Sequence variants of a minibinder against a Planctomycetota thymidine kinase

The target is thymidine kinase from Planctomycetota, with the sequence: MSGGAATPLSTGQNGRIEVIQGCMFSGKTEELIARLRDARAAGRRVVACKHSIDDRYDPDHLITHTRERFDAIRAASAEAIERGAADAEVLGIDEGHFFGLPLVAVARRLAAGGRRVIVVGLEHDAWGRPFDPMPQLAELALHVVSKRCPCTVCGAAAMFTQRMVPVTDRCMVGGVGDYEPRCRAHFEPLPPPP

The starting design is an 86-residue minibinder: QLERIVVRLLRVDLRRAFGADDAAYRALAAGEYRRYPDGPDAALRIRYGRKRRRGRDYVYADVFFNGRLIATYRWRESALPEFLAQ

Predicted complex (target, then binder):
Amino acid sequence: MSGGAATPLSTGQNGRIEVIQGCMFSGKTEELIARLRDARAAGRRVVACKHSIDDRYDPDHLITHTRERFDAIRAASAEAIERGAADAEVLGIDEGHFFGLPLVAVARRLAAGGRRVIVVGLEHDAWGRPFDPMPQLAELALHVVSKRCPCTVCGAAAMFTQRMVPVTDRCMVGGVGDYEPRCRAHFEPLPPPP
Amino acid sequence: QLERIVVRLLRVDLRRAFGADDAAYRALAAGEYRRYPDGPDAALRIRYGRKRRRGRDYVYADVFFNGRLIATYRWRESALPEFLAQ
Repeated sequence: MSGGAATPLSTGQNGRIEVIQGCMFSGKTEELIARLRDARAAGRRVVACKHSIDDRYDPDHLITHTRERFDAIRAASAEAIERGAADAEVLGIDEGHFFGLPLVAVARRLAAGGRRVIVVGLEHDAWGRPFDPMPQLAELALHVVSKRCPCTVCGAAAMFTQRMVPVTDRCMVGGVGDYEPRCRAHFEPLPPPP
Repeated sequence: QLERIVVRLLRVDLRRAFGADDAAYRALAAGEYRRYPDGPDAALRIRYGRKRRRGRDYVYADVFFNGRLIATYRWRESALPEFLAQ
């Protein structure tokens, strides 16, 4: 239908951006799935998206380490999310940090068009730096949750994603064994890749 | 009012904290969370606050389970009434 930007929804007077952030293993995707299931049960049209870069596990679902799953479309860019979300009243975007700064404008347009846009992503990259576009999205969001799981060293609230093996590229795709949640005191980033 | 929203949003966090049984979530959703008093042996504690940043006011809620911070929720204060109306 629309050639670029999604058409505003007639029922979307309360469009907004919501952010779910935290380090890996903090329960972010589980929270997203719970919100999407609640919206679907309430009769809303729901679409979930994931970045096509994370296709090693299951290209057609959001999956948690606890094996919860939800149908999802793949997108290679923020613009593809916008095209794929044309009719959704609620849009869930997992791993929003992979989409880069273009996601900020896309999320803003979709929310201005009346949609509930929920973006999940990492707060910090493997070097402890803010992970664009998450800070920008959090500033636009009506609601932000920052999830904290136990630091693997001391049990205190973790906010960083510690790379445990040498980094061979910058994409931060991986799972158990490659990364651990760490608090600031026990976060020791590896050198960035060449 | 904000408390009810935070309790509703805690379902995932409580399931992670209490396992697959969400009885604690159901009790909290029914308004029974006040039966977990503050202190060293309190199961759930919520600390509310306000903060101004870059010209905007925010309301936040820090959620602790057995003394460990498990989540921080933050809302733009000016948008809070619309958010509470769902």

All structures and outcomes are computed rather than measured, each effect resting on a model's assessment of the predicted interface.

The first mutant, R68L, is predicted to bind the target about as well as its parent, the starting design. On the binder's third strand, R68 rests against target P150, and leucine keeps this contact while reaching target A156 and A157. A hydrophobic side chain is a reasonable match for these nonpolar residues, but binder R16 also loses its salt bridge with target E30. The parent is retained.

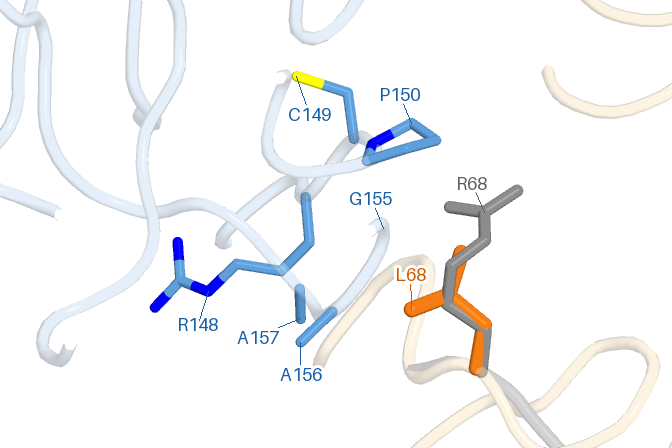
R68L near target P150, A156 and A157, with the old side chain in gray, the new one in orange and target residues in blue. Dashes in these pictures mark polar contacts in a single prediction; the text counts only contacts that most of the models share.

For R11D+Y58R+R76K, the predicted effect on binding is unfavorable. Binder R58 gains a salt bridge with target E139, while D11 gives up the one with target D38. Lysine at binder position 76 preserves backbone pairing with target L142 but not the hydrogen bond to the E139 backbone. Positive charge alone may not substitute for arginine there, although the changes cannot be weighed separately.

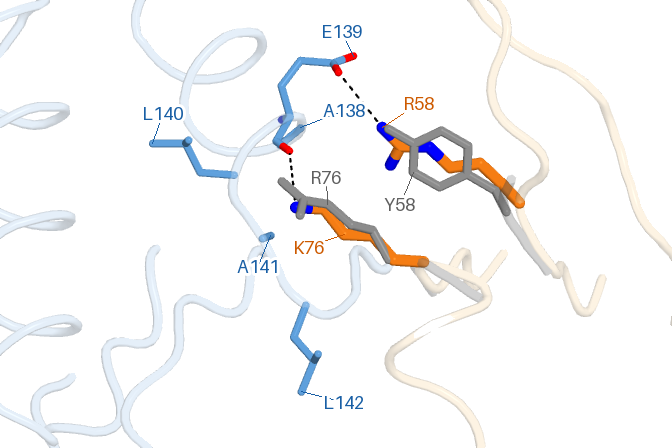
R76K and Y58R beside the target segment from A138 to L142.

The overall prediction for T72F+R74I+R76Y is much poorer binding. In the parent, these third-strand positions pair through their backbones with target S146, V144 and L142, and the arginines also hydrogen bond to the backbone of target A138 and E139. The mutant cannot be placed reliably on the target, so disruption of this pairing is only an inference.

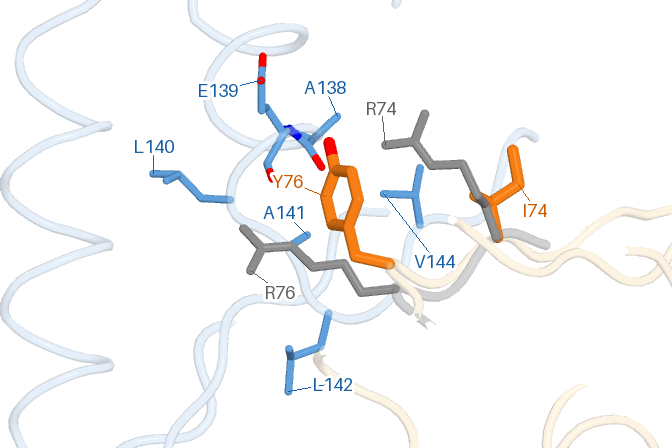
R74I and R76Y laid onto the parent's pose, near target A138, E139, L142 and V144.

R76Y+Q86R probably impairs binding, according to the model. Binder Y76 only grazes the target around A138 to L142, without the arginine's hydrogen bonds to the backbone of E139 and L142. At the binder's C terminus, Q86 had little contact with target R16, and R86 has no stable partner. Position 76 is therefore the likelier cause, though it is not isolated.

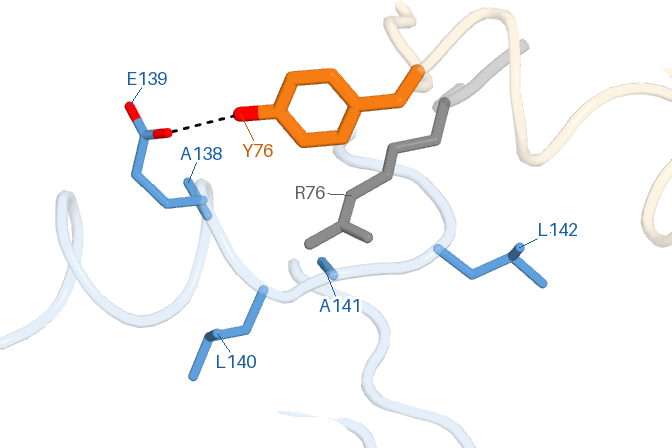
R76Y alongside target A138, E139, A141 and L142.

With Y73W+F83E in place, computed binding is about the same as for the parent, which is kept. Binder W73 lies against target H143 and V145 just as the tyrosine did, as befits an exchange of aromatic rings. Binder E83 abandons the packing on target R16 and H143, and binder R76 loses its bond to the target E139 backbone. New contact between binder L69 and target A157 may partly compensate.

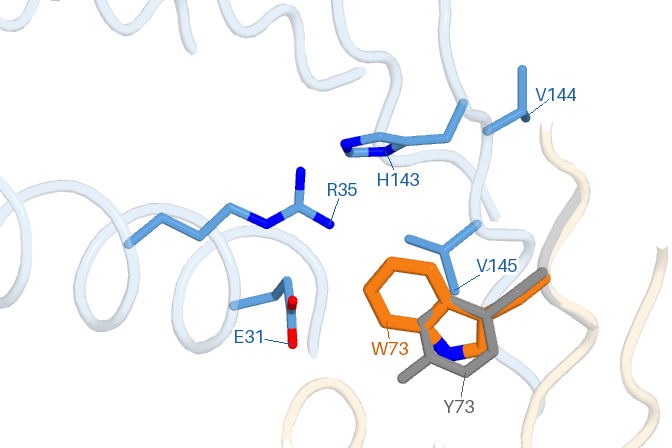
Y73W with target H143, V144 and V145.

The L69R+I70F+R76L mutant is predicted to be a worse binder than the parent. Binder R69 still packs against target R148, now pairing like charges, and binder F70 and L76 keep their backbone hydrogen bonds. In the binder's first helix, however, R11 loses target D38 and V12 leaves target E30 and E31. New contacts from binder R68 to target G155 and from binder Q86 to target R16 apparently fall short of compensating.

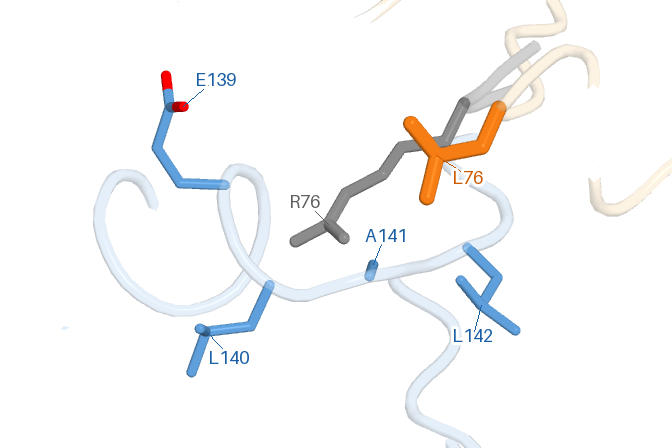
R76L next to target residues E139 to L142.

The modelled effect of Y73K+R74T+R76D is strongly unfavorable, and no dependable bound arrangement emerges. The binder loses the ring that covered target H143 and V145, along with the arginines that bonded to the backbone of target A138 and E139. Exposed carbonyls at the end of a helix generally favor positive hydrogen-bond donors, so aspartate is plausibly a poor match here.

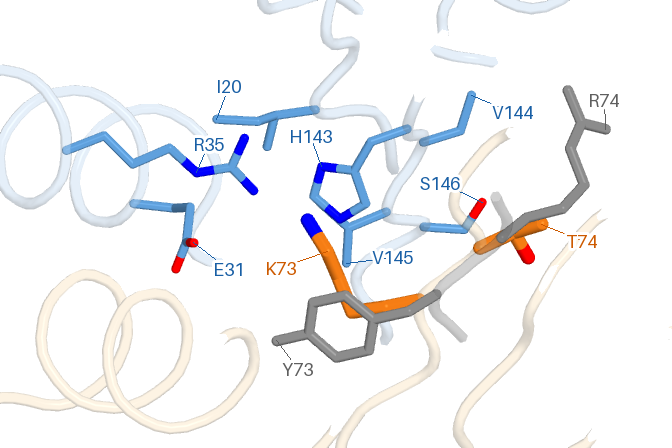
R74T and Y73K superimposed on the parent's pose, with target H143 to S146.

On balance, L9N+R74F+F83L gives poorer predicted binding. Binder F74 remains paired with the backbone of target V144 but no longer packs on it or bonds to target A138, and nearby binder R76 loses its pairing with target L142. Binder L83 moves from target R16 and H143 to L142, while position 9 stays marginal. A phenyl ring cannot donate arginine's hydrogen bonds, which may explain part of the decline.

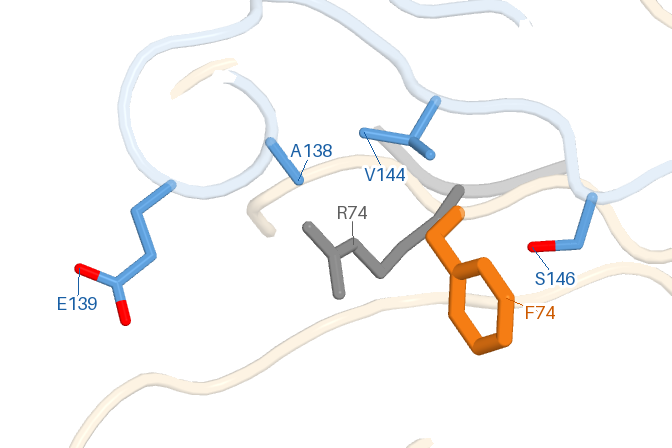
R74F among target A138, E139, V144 and S146.

R11H+R16Y+T72I is expected to improve binding, and this mutant becomes the parent. Binder Y16 packs on target E30 and T66, replacing the arginine's salt bridge with E30 and its contacts with target F25 and G27. Binder H11 lets go of target D38, I72 keeps the backbone pairing with target S146, and binder R53 gains a salt bridge with target E139. Aromatic packing may contribute, but no single change can take the credit.

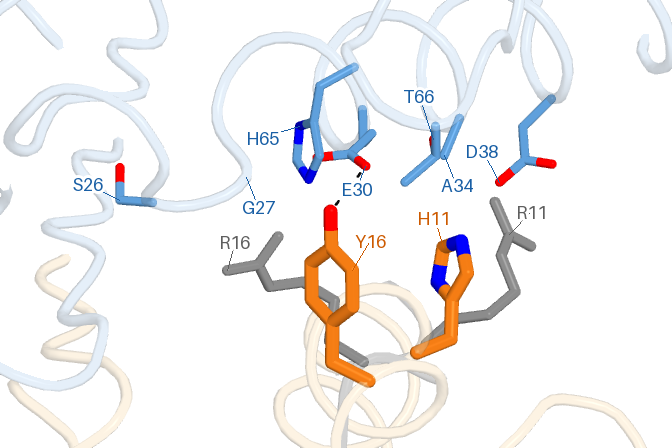
R16Y and R11H with target G27, E30, D38 and T66.

With R53P+R54Q, binding is predicted to stay near that of the parent, so neither change is kept. These binder positions lose their salt bridges with target E139, and the pose shifts, bringing binder R4 into a salt bridge with target D38 and binder E3 against the like-charged target E31. The bridges to E139 seem dispensable, at least when the binder can settle differently.

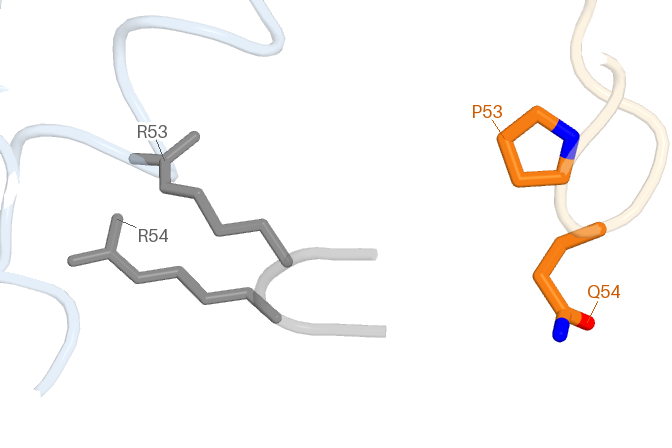
R53P and R54Q, with the parent laid onto the new pose and no target residue close enough to draw.

Against this target, I72T+Y73V is a better predicted binder than the parent and replaces it. The restored binder T72 pairs with target S146 as before, while V73 only brushes target V144 and V145. Binder L9 now packs on target H143, which the tyrosine had contacted, and binder L69 reaches target A157, although hydrogen bonds to target L142 and H143 are lost. The smaller, strand-favoring valine may leave room for the first helix to approach.

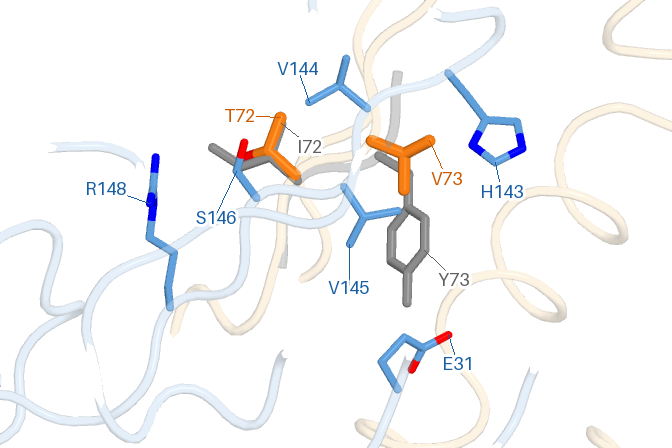
I72T and Y73V opposite the target strand from H143 to R148.

For L9Y alone, the computed effect is unfavorable. Binder L9 packs on target H143, and tyrosine keeps that contact while adding target R35. The contacts do not explain the decline, though a bulky ring might crowd the space between the binder's helix and the target's strand.

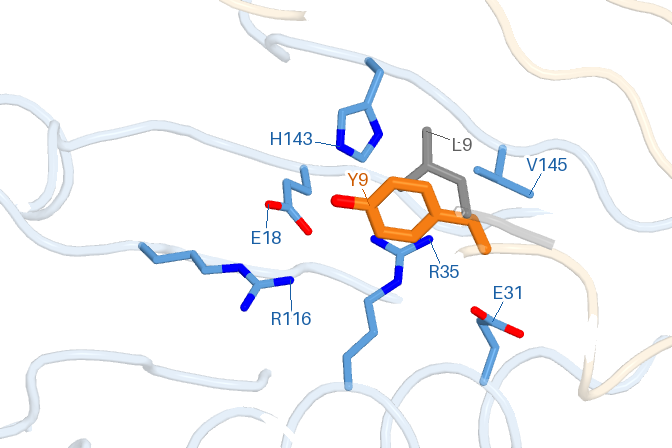
L9Y near target E31, R35, H143 and V145.

The net result of V73A+F83T is much poorer predicted binding. Binder A73, like valine, scarcely meets target V144 and V145, and T83 gives up the phenylalanine's packing on target H143. Because F83E was tolerated alongside W73, loss of that ring is an incomplete explanation. Shrinking both side chains may remove too much hydrophobic bulk, and alanine also supports a strand less well than valine.

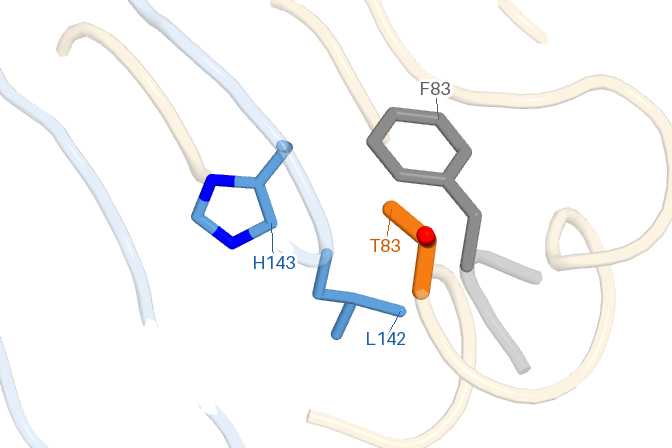
F83T beside target L142 and H143.

In the model, D22S probably improves binding by a large margin, and it is carried forward. Neither residue at this binder loop position has a lasting target contact, yet the pose shifts. Binder D13 gains a salt bridge with target R35 and a hydrogen bond to H143, and binder R15 pairs with target D38, while binder L9 and V12 lose their packing. The effect appears indirect, perhaps through an altered loop conformation or charge that lets the first helix meet complementary partners.

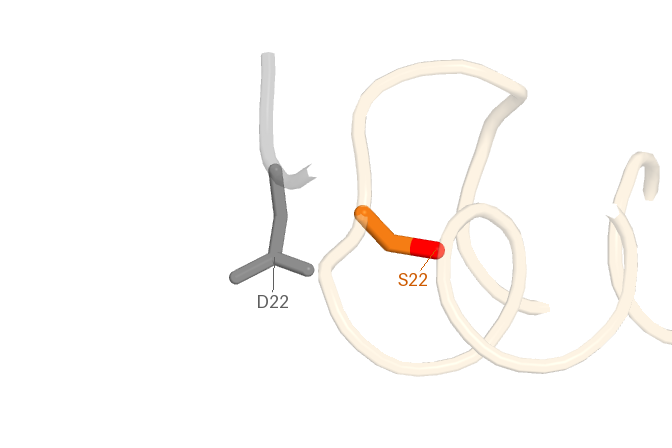
D22S, with the parent overlaid on the new pose and no target residue near enough to show.

With D13N+R54Y+W75Y in place, expected binding is about equal to that of the parent, which stands. Binder N13 hydrogen bonds to target R35 and H143 without the salt bridge, and Y54 likewise keeps its packing on target E139 without the charge. Binder Y75 covers target L142 as well as H143, while F83 loses some packing. Neutral side chains seem adequate here when they preserve the same partners.

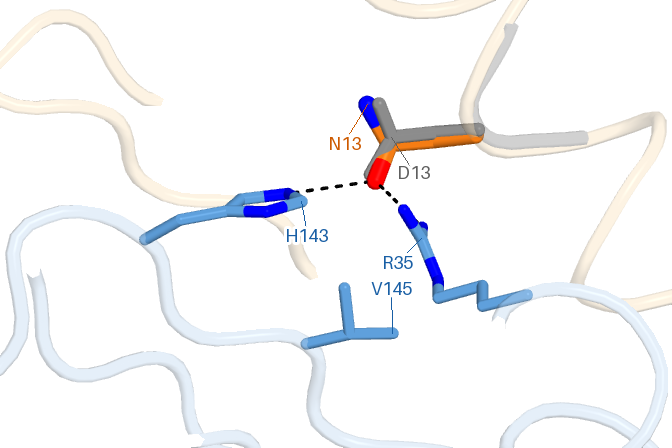
D13N with target R35, H143 and V145.

The R15Y+T72F mutant is modelled as a far worse binder than the parent. Binder Y15 forfeits the salt bridge with target D38, and those from binder D13 to target R35 and from binder E82 to target R16 also disappear. Binder F72 keeps its backbone pairing and adds packing on target S146 and R148. Both mutants containing T72F fare very poorly, suggesting that the ring is badly accommodated, but neither isolates it.

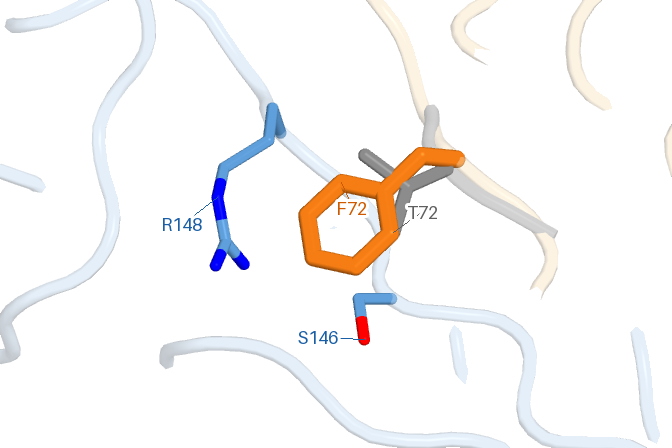
T72F against target S146 and R148.

Y16R+G67N+L69E has no appreciable predicted effect and is not adopted. In the current pose, binder Y16 lies along target E31, A34, R35 and D38, hydrogen bonding to the last. Arginine retains most of this packing and forms a salt bridge with D38, but approaches the like charge of target R116. Binder E69 gains a salt bridge with target R148, D13 loses its bridge with target R35, and N67 stays unengaged. The electrostatic gains and losses may cancel.

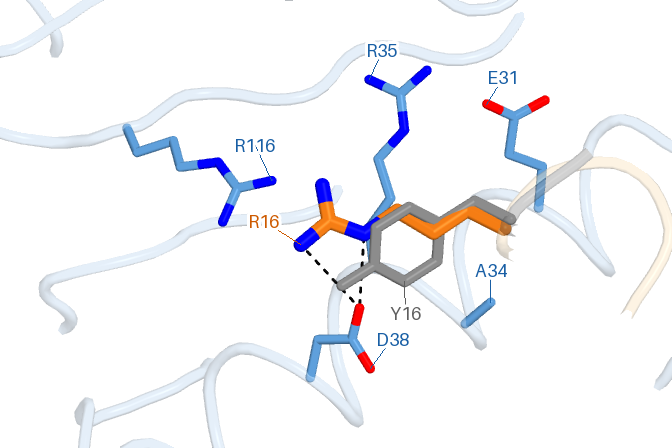
Y16R with target A34, R35, D38 and R116.

Taken together, F65W+I70E+V73I leaves predicted binding essentially unaffected, and the parent remains. Binder position 65 has no persistent target contact with either ring. Binder E70 pairs with target R148 through the backbone, as isoleucine did, which may explain why so different a side chain is tolerated. Binder I73 packs more fully on target V145, while binder R68 loses its bond to the backbone of target R148.

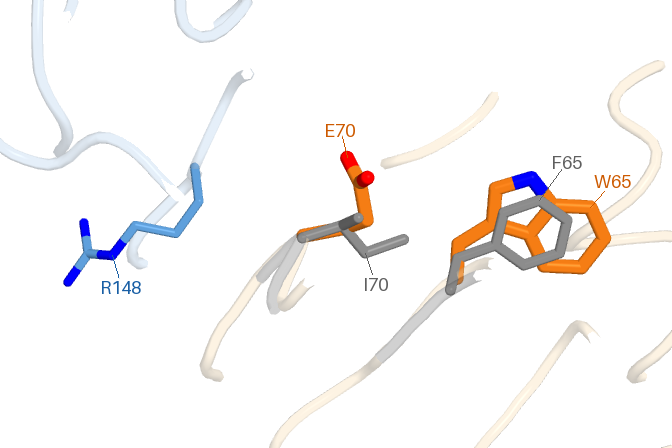
I70E and F65W, shown with target R148.

The best design overall is the mutant obtained with D22S, which carries R11H+R16Y+D22S+Y73V relative to the start and is predicted to bind far better. Its sequence is: QLERIVVRLLHVDLRYAFGADSAAYRALAAGEYRRYPDGPDAALRIRYGRKRRRGRDYVYADVFFNGRLIATVRWRESALPEFLAQ

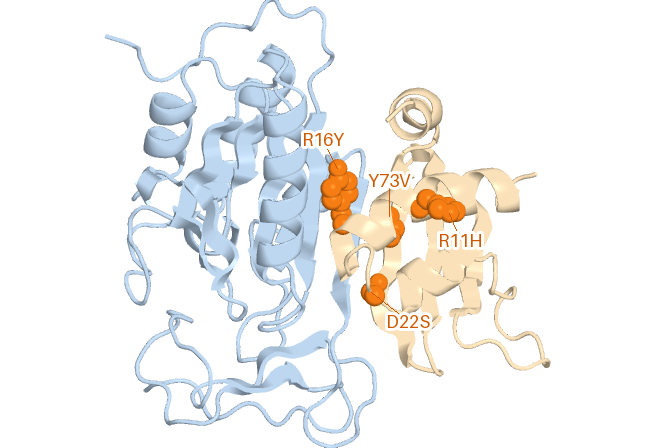
The whole final complex, with the target in pale blue, the binder in pale orange and side chains that differ from the start as orange spheres.

The predictions favor a binder whose third strand pairs with the target backbone, joining binder positions 70, 72, 74 and 76 to target R148, S146, V144 and L142. Arginine is preferred at binder positions 74 and 76, near the end of the target helix containing A138 and E139. Every mutant replacing either fares worse, although always alongside other changes. Threonine or isoleucine suits position 72, and valine or isoleucine suits position 73. Around this pairing, binder R68 and L69 pack on target P150 and R148, while an aromatic residue at 75, together with A79 and F83, covers target L142 and H143.

On the binder's first helix, the predictions favor aspartate or asparagine at 13 for target R35 and H143, arginine at 15 for target D38, and tyrosine or arginine at 16 to lie along the target helix. Serine is strongly preferred to aspartate at binder position 22, despite lying outside the interface, whereas the salt bridges from positions 53 and 54 appear replaceable. Tyrosine at 9 is best avoided, as are, on the less direct evidence of combined changes, phenylalanine at 72, loss of the arginine at 15, and simultaneous shrinking of positions 73 and 83.